# Sequence Changes in a Two-Helix Minibinder Against LptE

The target is LPS-assembly lipoprotein LptE from Burkholderiales, part of the machinery that delivers lipopolysaccharide to the bacterial outer membrane.

Target sequence: MKRRHLLSFASLGALGAAAGLPGCGFELRKEPVYHFKTLALTGFVPHSPLAQELRRQVQRSTVRLVEDPNRADVIIDAEREVRDKTSVATTAAGQITEWQLRLSLDYSLRTAGGDILLPRTELRLTRDMNYSESAALAKEQEEASLQKAMQVEAVGLLLRRLAAVHLPN

The site combines three surfaces: a loop around Val45, a strand segment running through Glu81, Arg83, Asp84 and Lys85, and a helix presenting Ala136, Leu137, Glu140 and Glu143. It is therefore highly charged, with small nonpolar patches.

The binder is a 71-residue minibinder made of two helices.

Starting binder sequence: SHESMEEMRRKMIQYMRSEIYYLIDELREMLMEVMRRLQESGGDDEELKMAMRMLLRMIAELYRMLRALAQ

Predicted structure:
Amino acid sequence: MKRRHLLSFASLGALGAAAGLPGCGFELRKEPVYHFKTLALTGFVPHSPLAQELRRQVQRSTVRLVEDPNRADVIIDAEREVRDKTSVATTAAGQITEWQLRLSLDYSLRTAGGDILLPRTELRLTRDMNYSESAALAKEQEEASLQKAMQVEAVGLLLRRLAAVHLPN
Amino acid sequence: SHESMEEMRRKMIQYMRSEIYYLIDELREMLMEVMRRLQESGGDDEELKMAMRMLLRMIAELYRMLRALAQ
């Protein structure tokens, strides 16, 4: 069996995207092409980590963030943000042995004029992590890393959805 | 108007959720310090273990409150 580096990249690409087909796989992570110039965010909770990551990634793009939604080509309405942590397994003594972390966002996209570009859509991510009291500090650090990874992934998915948006006309 | 009242209620719930998230983050900082001290003690301090478990349960309860507010 040929063990090609392309098989490793193809398995990663198959999980994330099909764009690796004709020799352009390494460029799948390039910034999406957007069909609008300005973006506004509304409805996020104050100091939302998800909003902070979104602003950070948009600043690296051709899209400019504006504070006034009436001046934006596209508006993201964050209708519900959830960061959640639930126990999914315990010992017979009631000690938690597994957590599920969840990040979800219900959002919609519209124009300043009120045209619906995307109706209410849910973006949901989960991570499971094992827990033990003997490694408690390392597990808290792992949780923080998983939370950050989910935020980065969620924004990536959102930006790809934004790249598919075309203004009505 | 009813639409203005509903918008005000939604903003208030969003603010409450934001405050609960900040409380969770503050409790996690305390939890990290307790865990650090427990690691330094070789893992044998029962008072620190109890404090760690209480903080974990408090954080779990705050997440349950957030979930209830989302309904």

In the starting model, helix 1 of the binder supplies most of the contacts. Gln14 lies against target Val45, Tyr21 and Asp25 engage target Arg83, Arg28 pairs with target Glu140 and Glu143, and Met32 and Met35 cover target Leu137. Helix 2 adds more scattered contacts, including Arg53 with target Glu133 and Arg67 with target Asp84.

All structures and binding outcomes here are computed, not measured, so whether any of these designs really binds is unknown. Each trial modifies the baseline, meaning the best design so far.

## 1. Gln14Met

Gln14, on helix 1 of the binder, hydrogen-bonds to the backbone of target Gly43 and packs against target Val45. The change replaces its polar side chain with a nonpolar one.

Once Gln14Met is introduced, the binder becomes a tighter binder by prediction, and the change joins the baseline. Met14 gives up the hydrogen bond but packs against both Gly43 and Val45, while binder Arg53 loses its packing on target Glu133. A likely reason is that a flexible nonpolar side chain suits Val45 better than an amide does.

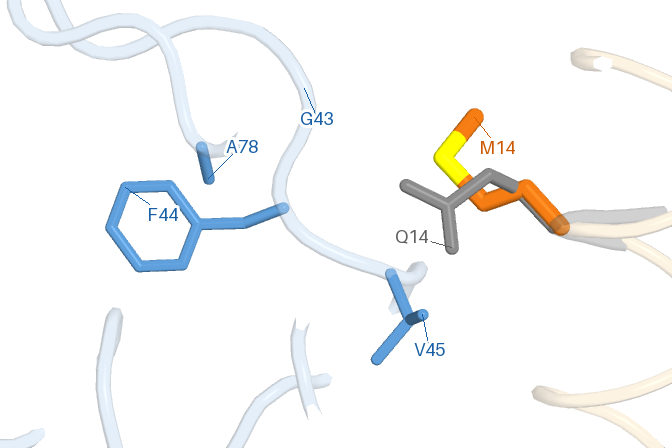
Close-up of Gln14Met, with the old side chain gray, the new one orange, and target residues Gly43, Phe44, Val45 and Ala78 blue. Each close-up shows one of several predicted models, with close polar atoms joined by dashes; the text follows the consensus of the predictions, so the two can differ.

## 2. Leu31Glu/Arg53Lys

Leu31, on helix 1, packs against target Glu140. Arg53, on helix 2, forms a salt bridge with target Glu133. The first change introduces a negative charge; the second keeps a positive one.

Once the Leu31Glu/Arg53Lys variant is considered, binding of the binder to the target is expected to decrease sharply relative to the baseline, which stays unchanged. The model no longer places the binder reliably, so no new contacts can be read. Glu31 would probably be repelled by Glu140, but the trial does not separate the two changes.

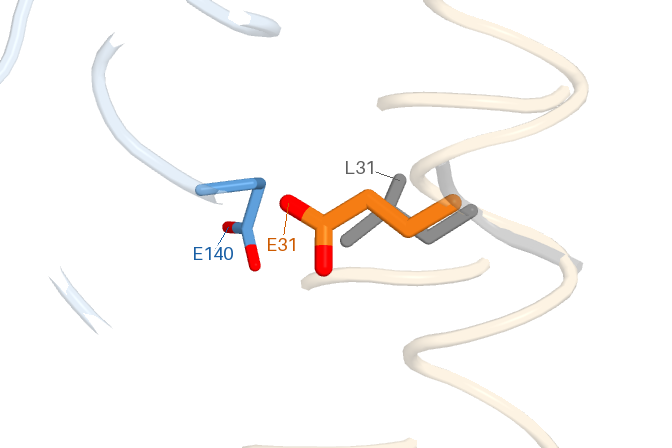
Close-up of Leu31Glu, with the variant laid onto the earlier design's pose and target residue Glu140 drawn.

## 3. Arg28Phe

Arg28, on helix 1, forms salt bridges with target Glu140 and Glu143 and hydrogen-bonds to the backbone of Glu140. The change swaps its positive charge for an aromatic ring.

Taken on its own, Arg28Phe appears to disfavor binding strongly in the prediction, and Arg28 is kept. The variant has no dependable modelled interface. The probable reason is charge: phenylalanine cannot pair with the two glutamates.

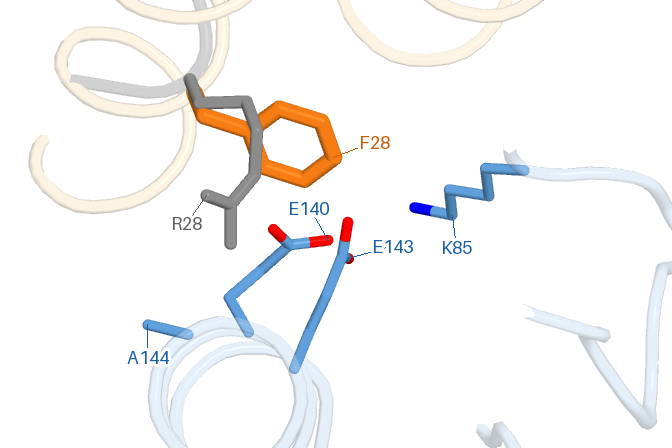
Close-up of Arg28Phe, with the variant laid onto the earlier design's pose and target residues Lys85, Glu140, Glu143 and Ala144 drawn.

## 4. Gln39Phe

Gln39 sits near the end of helix 1 and makes only marginal contact with target Leu137. The change puts a large aromatic side chain there.

Gln39Phe appears to impair predicted binding to the target severely, so the baseline stands. No trustworthy placement emerges for the new side chain. Its bulk may be hard to accommodate, but the weak contact of Gln39 does not explain so large a loss.

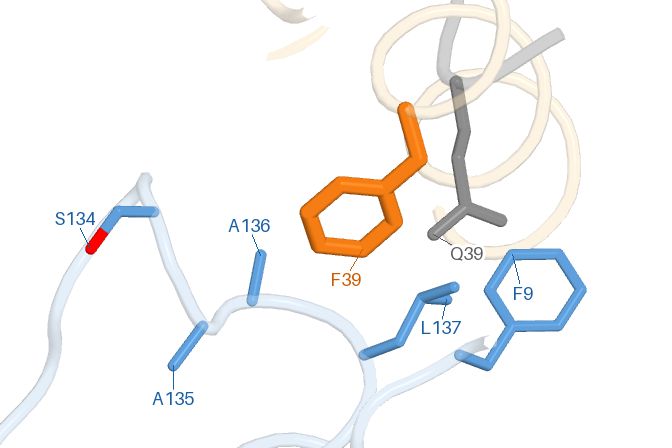
Close-up of Gln39Phe, with target residues Phe9, Ser134, Ala135, Ala136 and Leu137 drawn.

## 5. Leu66Pro

Leu66, on helix 2, only grazes target Arg83. The change places a proline within the helix.

Once Leu66Pro is introduced, the binder becomes a weaker binder by prediction, and the change is dropped. Pro66 makes no lasting target contact. Elsewhere, binder Ser18 gains packing on target Val45 and binder Tyr21 on target Val82, yet these do not compensate. Proline generally fits poorly inside a helix, which may be the cause.

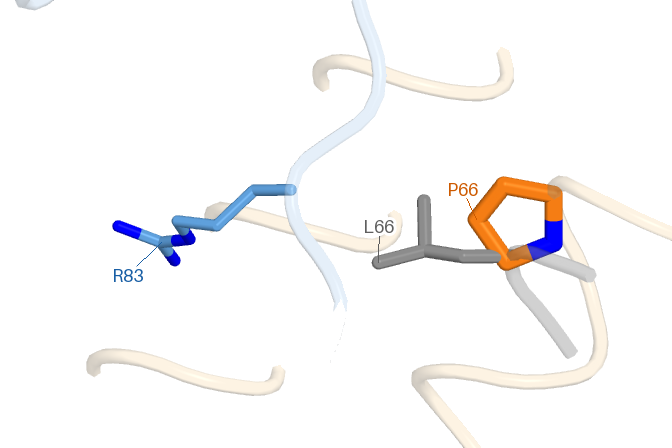
Close-up of Leu66Pro, with target residue Arg83 drawn.

## 6. Met14Tyr

Met14, carried forward from the first trial, packs against target Gly43 and Val45. The change offers a larger aromatic side chain with a hydroxyl group.

Once the Met14Tyr variant is considered, binding of the binder to the target is expected to decrease relative to the baseline, and Met14 remains. Tyr14 retains the packing and adds hydrogen bonds to the backbone of Gly43, Phe44 and Val45, while binder Ser18 newly packs on Val45. The contacts look richer, so they do not explain the loss.

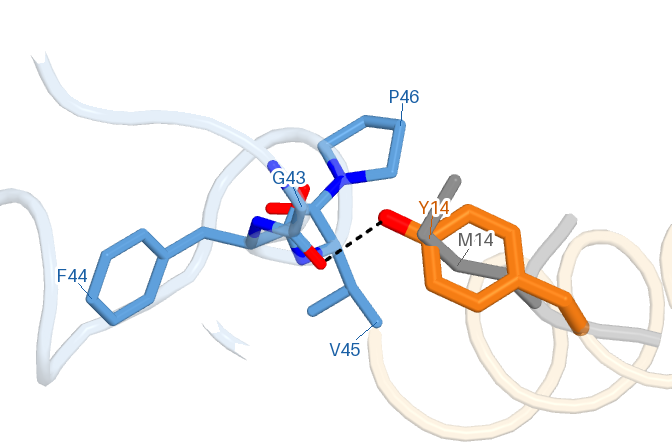
Close-up of Met14Tyr, with target residues Gly43, Phe44, Val45 and Pro46 drawn.

## 7. Glu61Arg

Glu61, on helix 2, has no steady contact with the target. The change reverses its charge.

Taken on its own, Glu61Arg appears to be binding-neutral in the prediction, and it is not carried forward. Arg61 makes no steady contact either, which fits a position away from the interface.

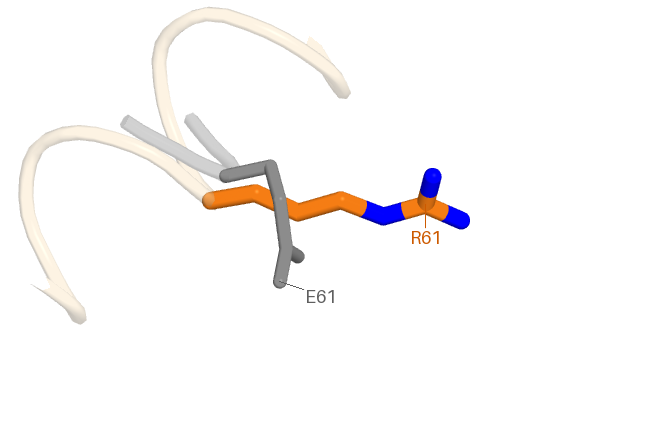
Close-up of Glu61Arg, where no target residue is close enough to be drawn.

## 8. Arg36Lys

Arg36, on helix 1, touches target Leu137 only lightly. The change preserves the positive charge on a different side chain.

Arg36Lys appears to have no effect on predicted binding to the target, and the baseline keeps Arg36. Lys36 makes the same slight contact with Leu137, consistent with a conservative exchange at the edge of the site.

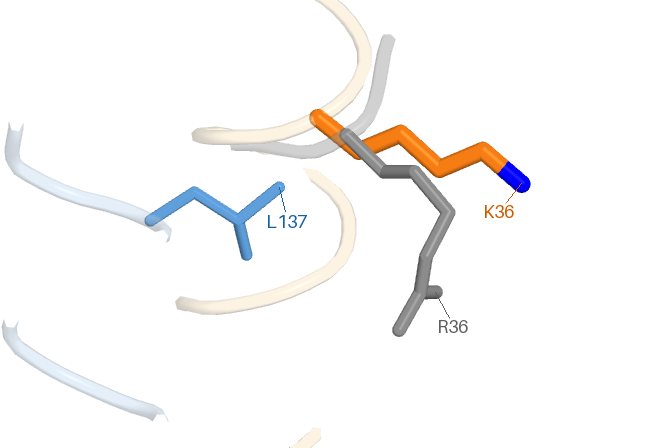
Close-up of Arg36Lys, with target residue Leu137 drawn.

## 9. Glu26Lys/Arg28Phe

Glu26, on helix 1, has no steady target contact, whereas nearby Arg28 holds target Glu140 and Glu143. One change reverses a charge and the other removes one.

Once Glu26Lys/Arg28Phe is introduced, the binder becomes a much weaker binder by prediction, and neither change is kept. The interface cannot be modelled with confidence. Arg28Phe alone is already predicted to be very damaging, so this trial says little about Glu26Lys.

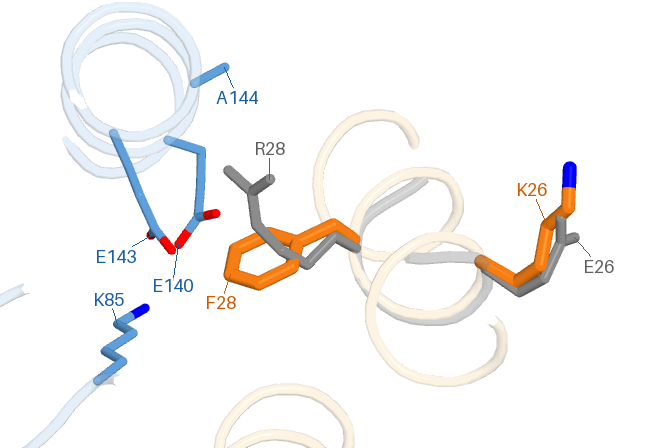
Close-up of Arg28Phe and Glu26Lys, with the variant laid onto the earlier design's pose and target residues Lys85, Glu140, Glu143 and Ala144 drawn.

## 10. Tyr21Gly/Leu56Ala

Tyr21, on helix 1, packs on target Arg83 and hydrogen-bonds to its backbone. Leu56, on helix 2, lightly touches target Tyr131 and Glu140. Both changes remove side-chain bulk.

Once the Tyr21Gly/Leu56Ala variant is considered, binding of the binder to the target is expected to fall far below the baseline, which is retained. No reliable contacts remain to be described. Glycine has no side chain to replace tyrosine's contacts, a plausible cause, although Leu56Ala may contribute.

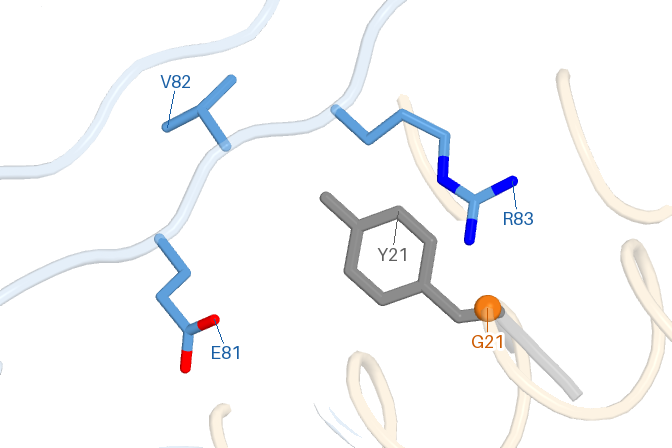
Close-up of Tyr21Gly, with target residues Glu81, Val82 and Arg83 drawn.

## 11. Leu31Ser/Leu66Arg

Leu31, on helix 1, packs against target Glu140, and Leu66, on helix 2, barely reaches target Arg83. Both changes replace a nonpolar side chain with a polar one.

Taken together, Leu31Ser/Leu66Arg appears to disfavor binding strongly in the prediction, and both leucines stay. The modelled placement is again unreliable. Arg66 could be repelled by Arg83, and Ser31 offers less nonpolar surface, but the two effects cannot be separated.

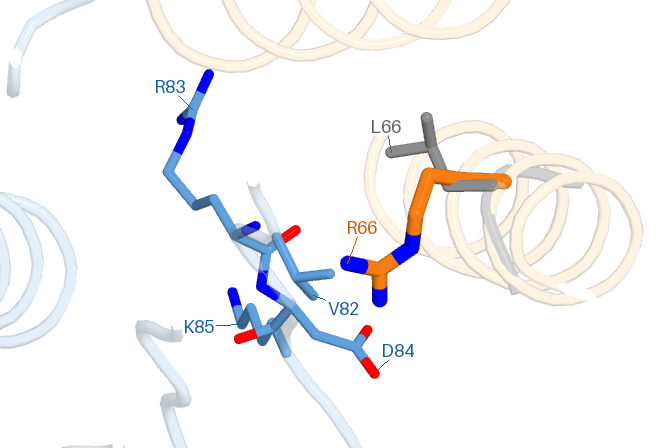
Close-up of Leu66Arg, with the variant laid onto the earlier design's pose and target residues Val82, Arg83, Asp84 and Lys85 drawn.

## 12. Arg28Phe/Ala70Pro

Arg28 again brings its bonds to target Glu140 and Glu143. Ala70, near the end of helix 2, just touches target Arg80.

Arg28Phe/Ala70Pro appears to impair predicted binding to the target severely, leaving the baseline as it was. There is no confident interface to inspect. Losing the charge at position 28 is enough to account for the result, so the effect of Ala70Pro remains unknown.

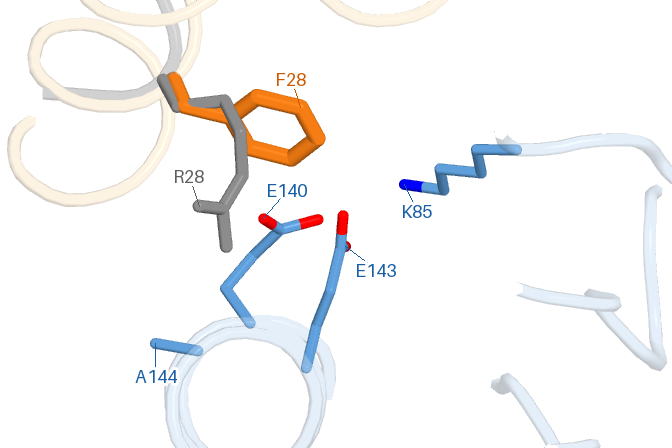
Close-up of Arg28Phe, with the variant laid onto the earlier design's pose and target residues Lys85, Glu140, Glu143 and Ala144 drawn.

## 13. Ala70Val

Ala70 touches target Arg80 only slightly. The change adds a little nonpolar bulk.

Once Ala70Val is introduced, the binder becomes neither a tighter nor a weaker binder by prediction, and Ala70 stays. Val70 does pack on Arg80, but this extra contact apparently adds little at the periphery.

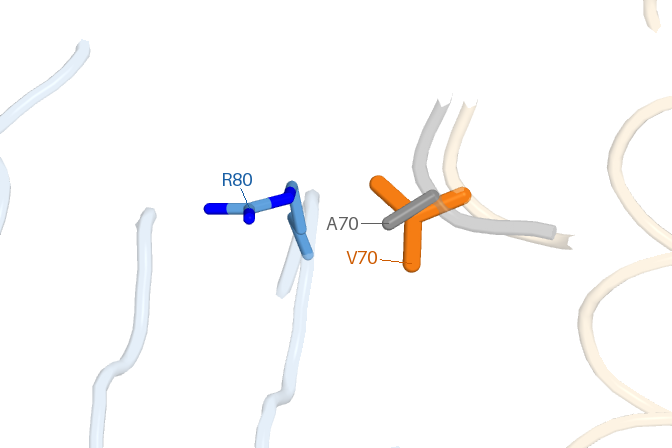
Close-up of Ala70Val, with target residue Arg80 drawn.

## 14. Asp25Gln

Asp25, on helix 1, forms a salt bridge with target Arg83. The change substitutes a neutral, polar side chain.

Once the Asp25Gln variant is considered, binding of the binder to the target is expected to decrease greatly relative to the baseline, which keeps Asp25. The new side chain has no dependable modelled position. Glutamine cannot supply the negative charge that pairs with Arg83, which probably matters here.

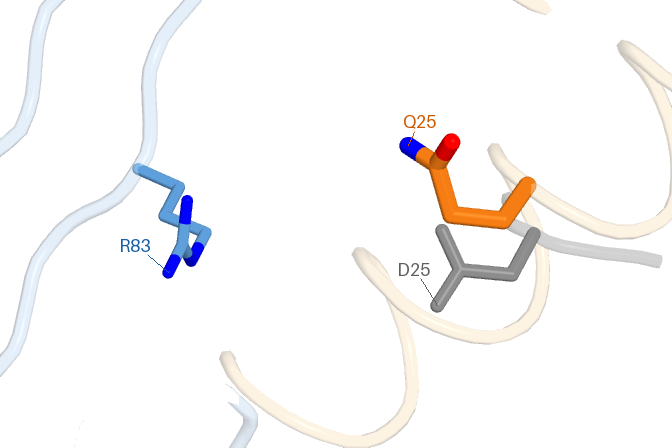
Close-up of Asp25Gln, with target residue Arg83 drawn.

## 15. Glu26Lys/Ile59Arg

Neither Glu26, on helix 1, nor Ile59, on helix 2, has a steady target contact. Both changes introduce a positive charge.

Taken together, Glu26Lys/Ile59Arg appears to favor binding strongly in the prediction, and both changes enter the baseline. The binder shifts on the target. Arg59 forms a salt bridge with target Glu140, while Lys26 makes no steady contact. Met14 now also packs on target Arg80 and Glu81, and Tyr15 on target Val45. In exchange, Arg17 loses its hydrogen bond to the backbone of Glu81, Arg28 its bond to the backbone of Glu140, and Ser18 its packing on Pro46. The new charge pair probably helps, but the changes are not tested separately.

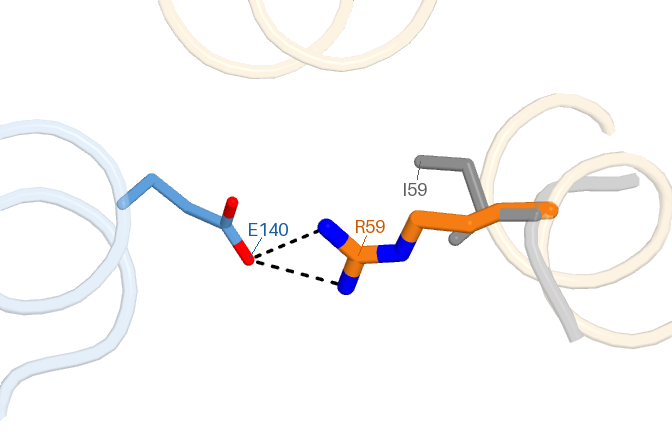
Close-up of Ile59Arg, with the old binder laid onto the new pose and target residue Glu140 drawn.

## 16. Tyr63Glu

In the shifted baseline, Tyr63, on helix 2, only brushes target Lys85 and Glu143. The change replaces an aromatic ring with a negative charge.

Tyr63Glu appears to have no effect on predicted binding to the target, and Tyr63 is retained. Glu63 makes no steady contact, suggesting that the tyrosine's marginal touch contributes little in this pose.

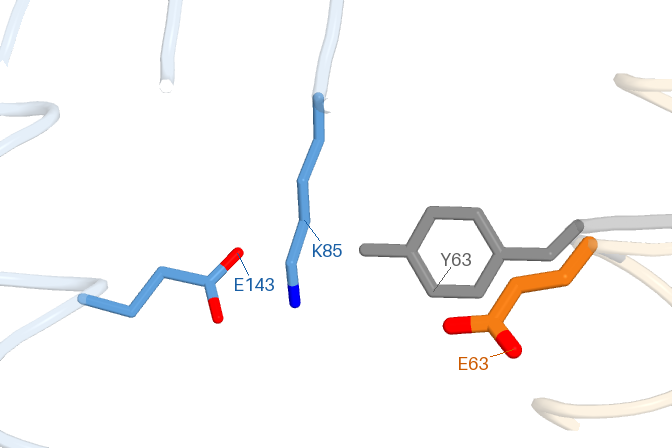
Close-up of Tyr63Glu, with target residues Lys85 and Glu143 drawn.

## 17. Tyr21Asn/Leu56Met

Tyr21 packs on target Arg83 and hydrogen-bonds to its backbone, while Leu56 has no steady contact in this pose. The first change shortens a side chain and removes its ring; the second exchanges one nonpolar side chain for another.

Once Tyr21Asn/Leu56Met is introduced, the binder becomes a weaker binder by prediction, and the baseline stands. Asn21 keeps both kinds of contact with Arg83, and Met56 makes none. However, Met14 loses its packing on target Glu81 and Arg17 its hydrogen bond to the backbone of Arg83. Asparagine's smaller surface may support the interface less well, though the pair is not separated.

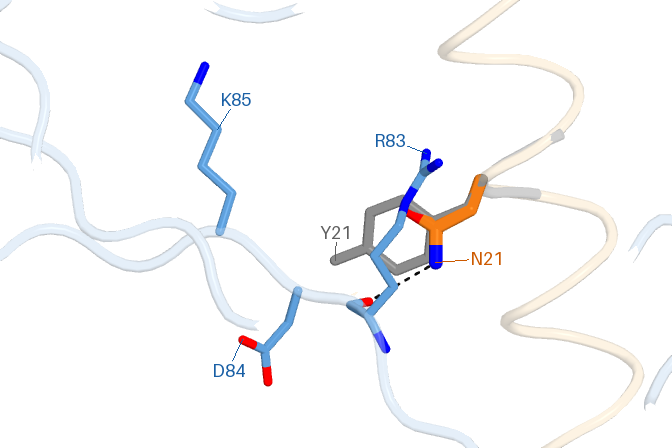
Close-up of Tyr21Asn, with target residues Arg83, Asp84 and Lys85 drawn.

## Best design

The best design is the baseline set by Glu26Lys/Ile59Arg, which also carries Gln14Met. Its binding is predicted to be far stronger than that of the starting design.

Final binder sequence: SHESMEEMRRKMIMYMRSEIYYLIDKLREMLMEVMRRLQESGGDDEELKMAMRMLLRMRAELYRMLRALAQ

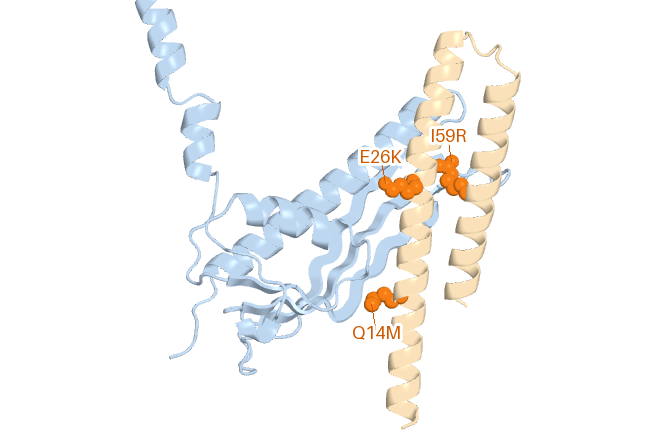
The whole final complex, with the target pale blue, the binder pale orange, and side chains that differ from the start shown as orange spheres.

## What this target wants from a binder

The predictions favor a helix whose side chains match the target's alternating charges. Position 28 needs a positive side chain facing Glu140 and Glu143: every variant with phenylalanine there is predicted to be far weaker. Position 25 needs a negative one facing Arg83, since even neutral glutamine is predicted to be very costly. An arginine at position 59 can add a second partner for Glu140, although its benefit is known only alongside Glu26Lys.

Near Val45, position 14 favors flexible, nonpolar methionine over both glutamine and tyrosine. Tyrosine at position 21 appears valuable against Arg83, but both replacements there came with a change at Leu56. Leu31 likewise seems best left nonpolar, with the same caution about paired changes. Met32 and Met35 cover the Leu137 patch in the final model, but neither was varied.

The predictions advise against a bulky aromatic at position 39 and a proline at position 66. Positions 36, 61, 63 and 70 tolerate the single changes tried, so they offer freedom but little predicted gain. More contacts alone are not a reliable guide: Met14Tyr adds hydrogen bonds and is still predicted to bind less well.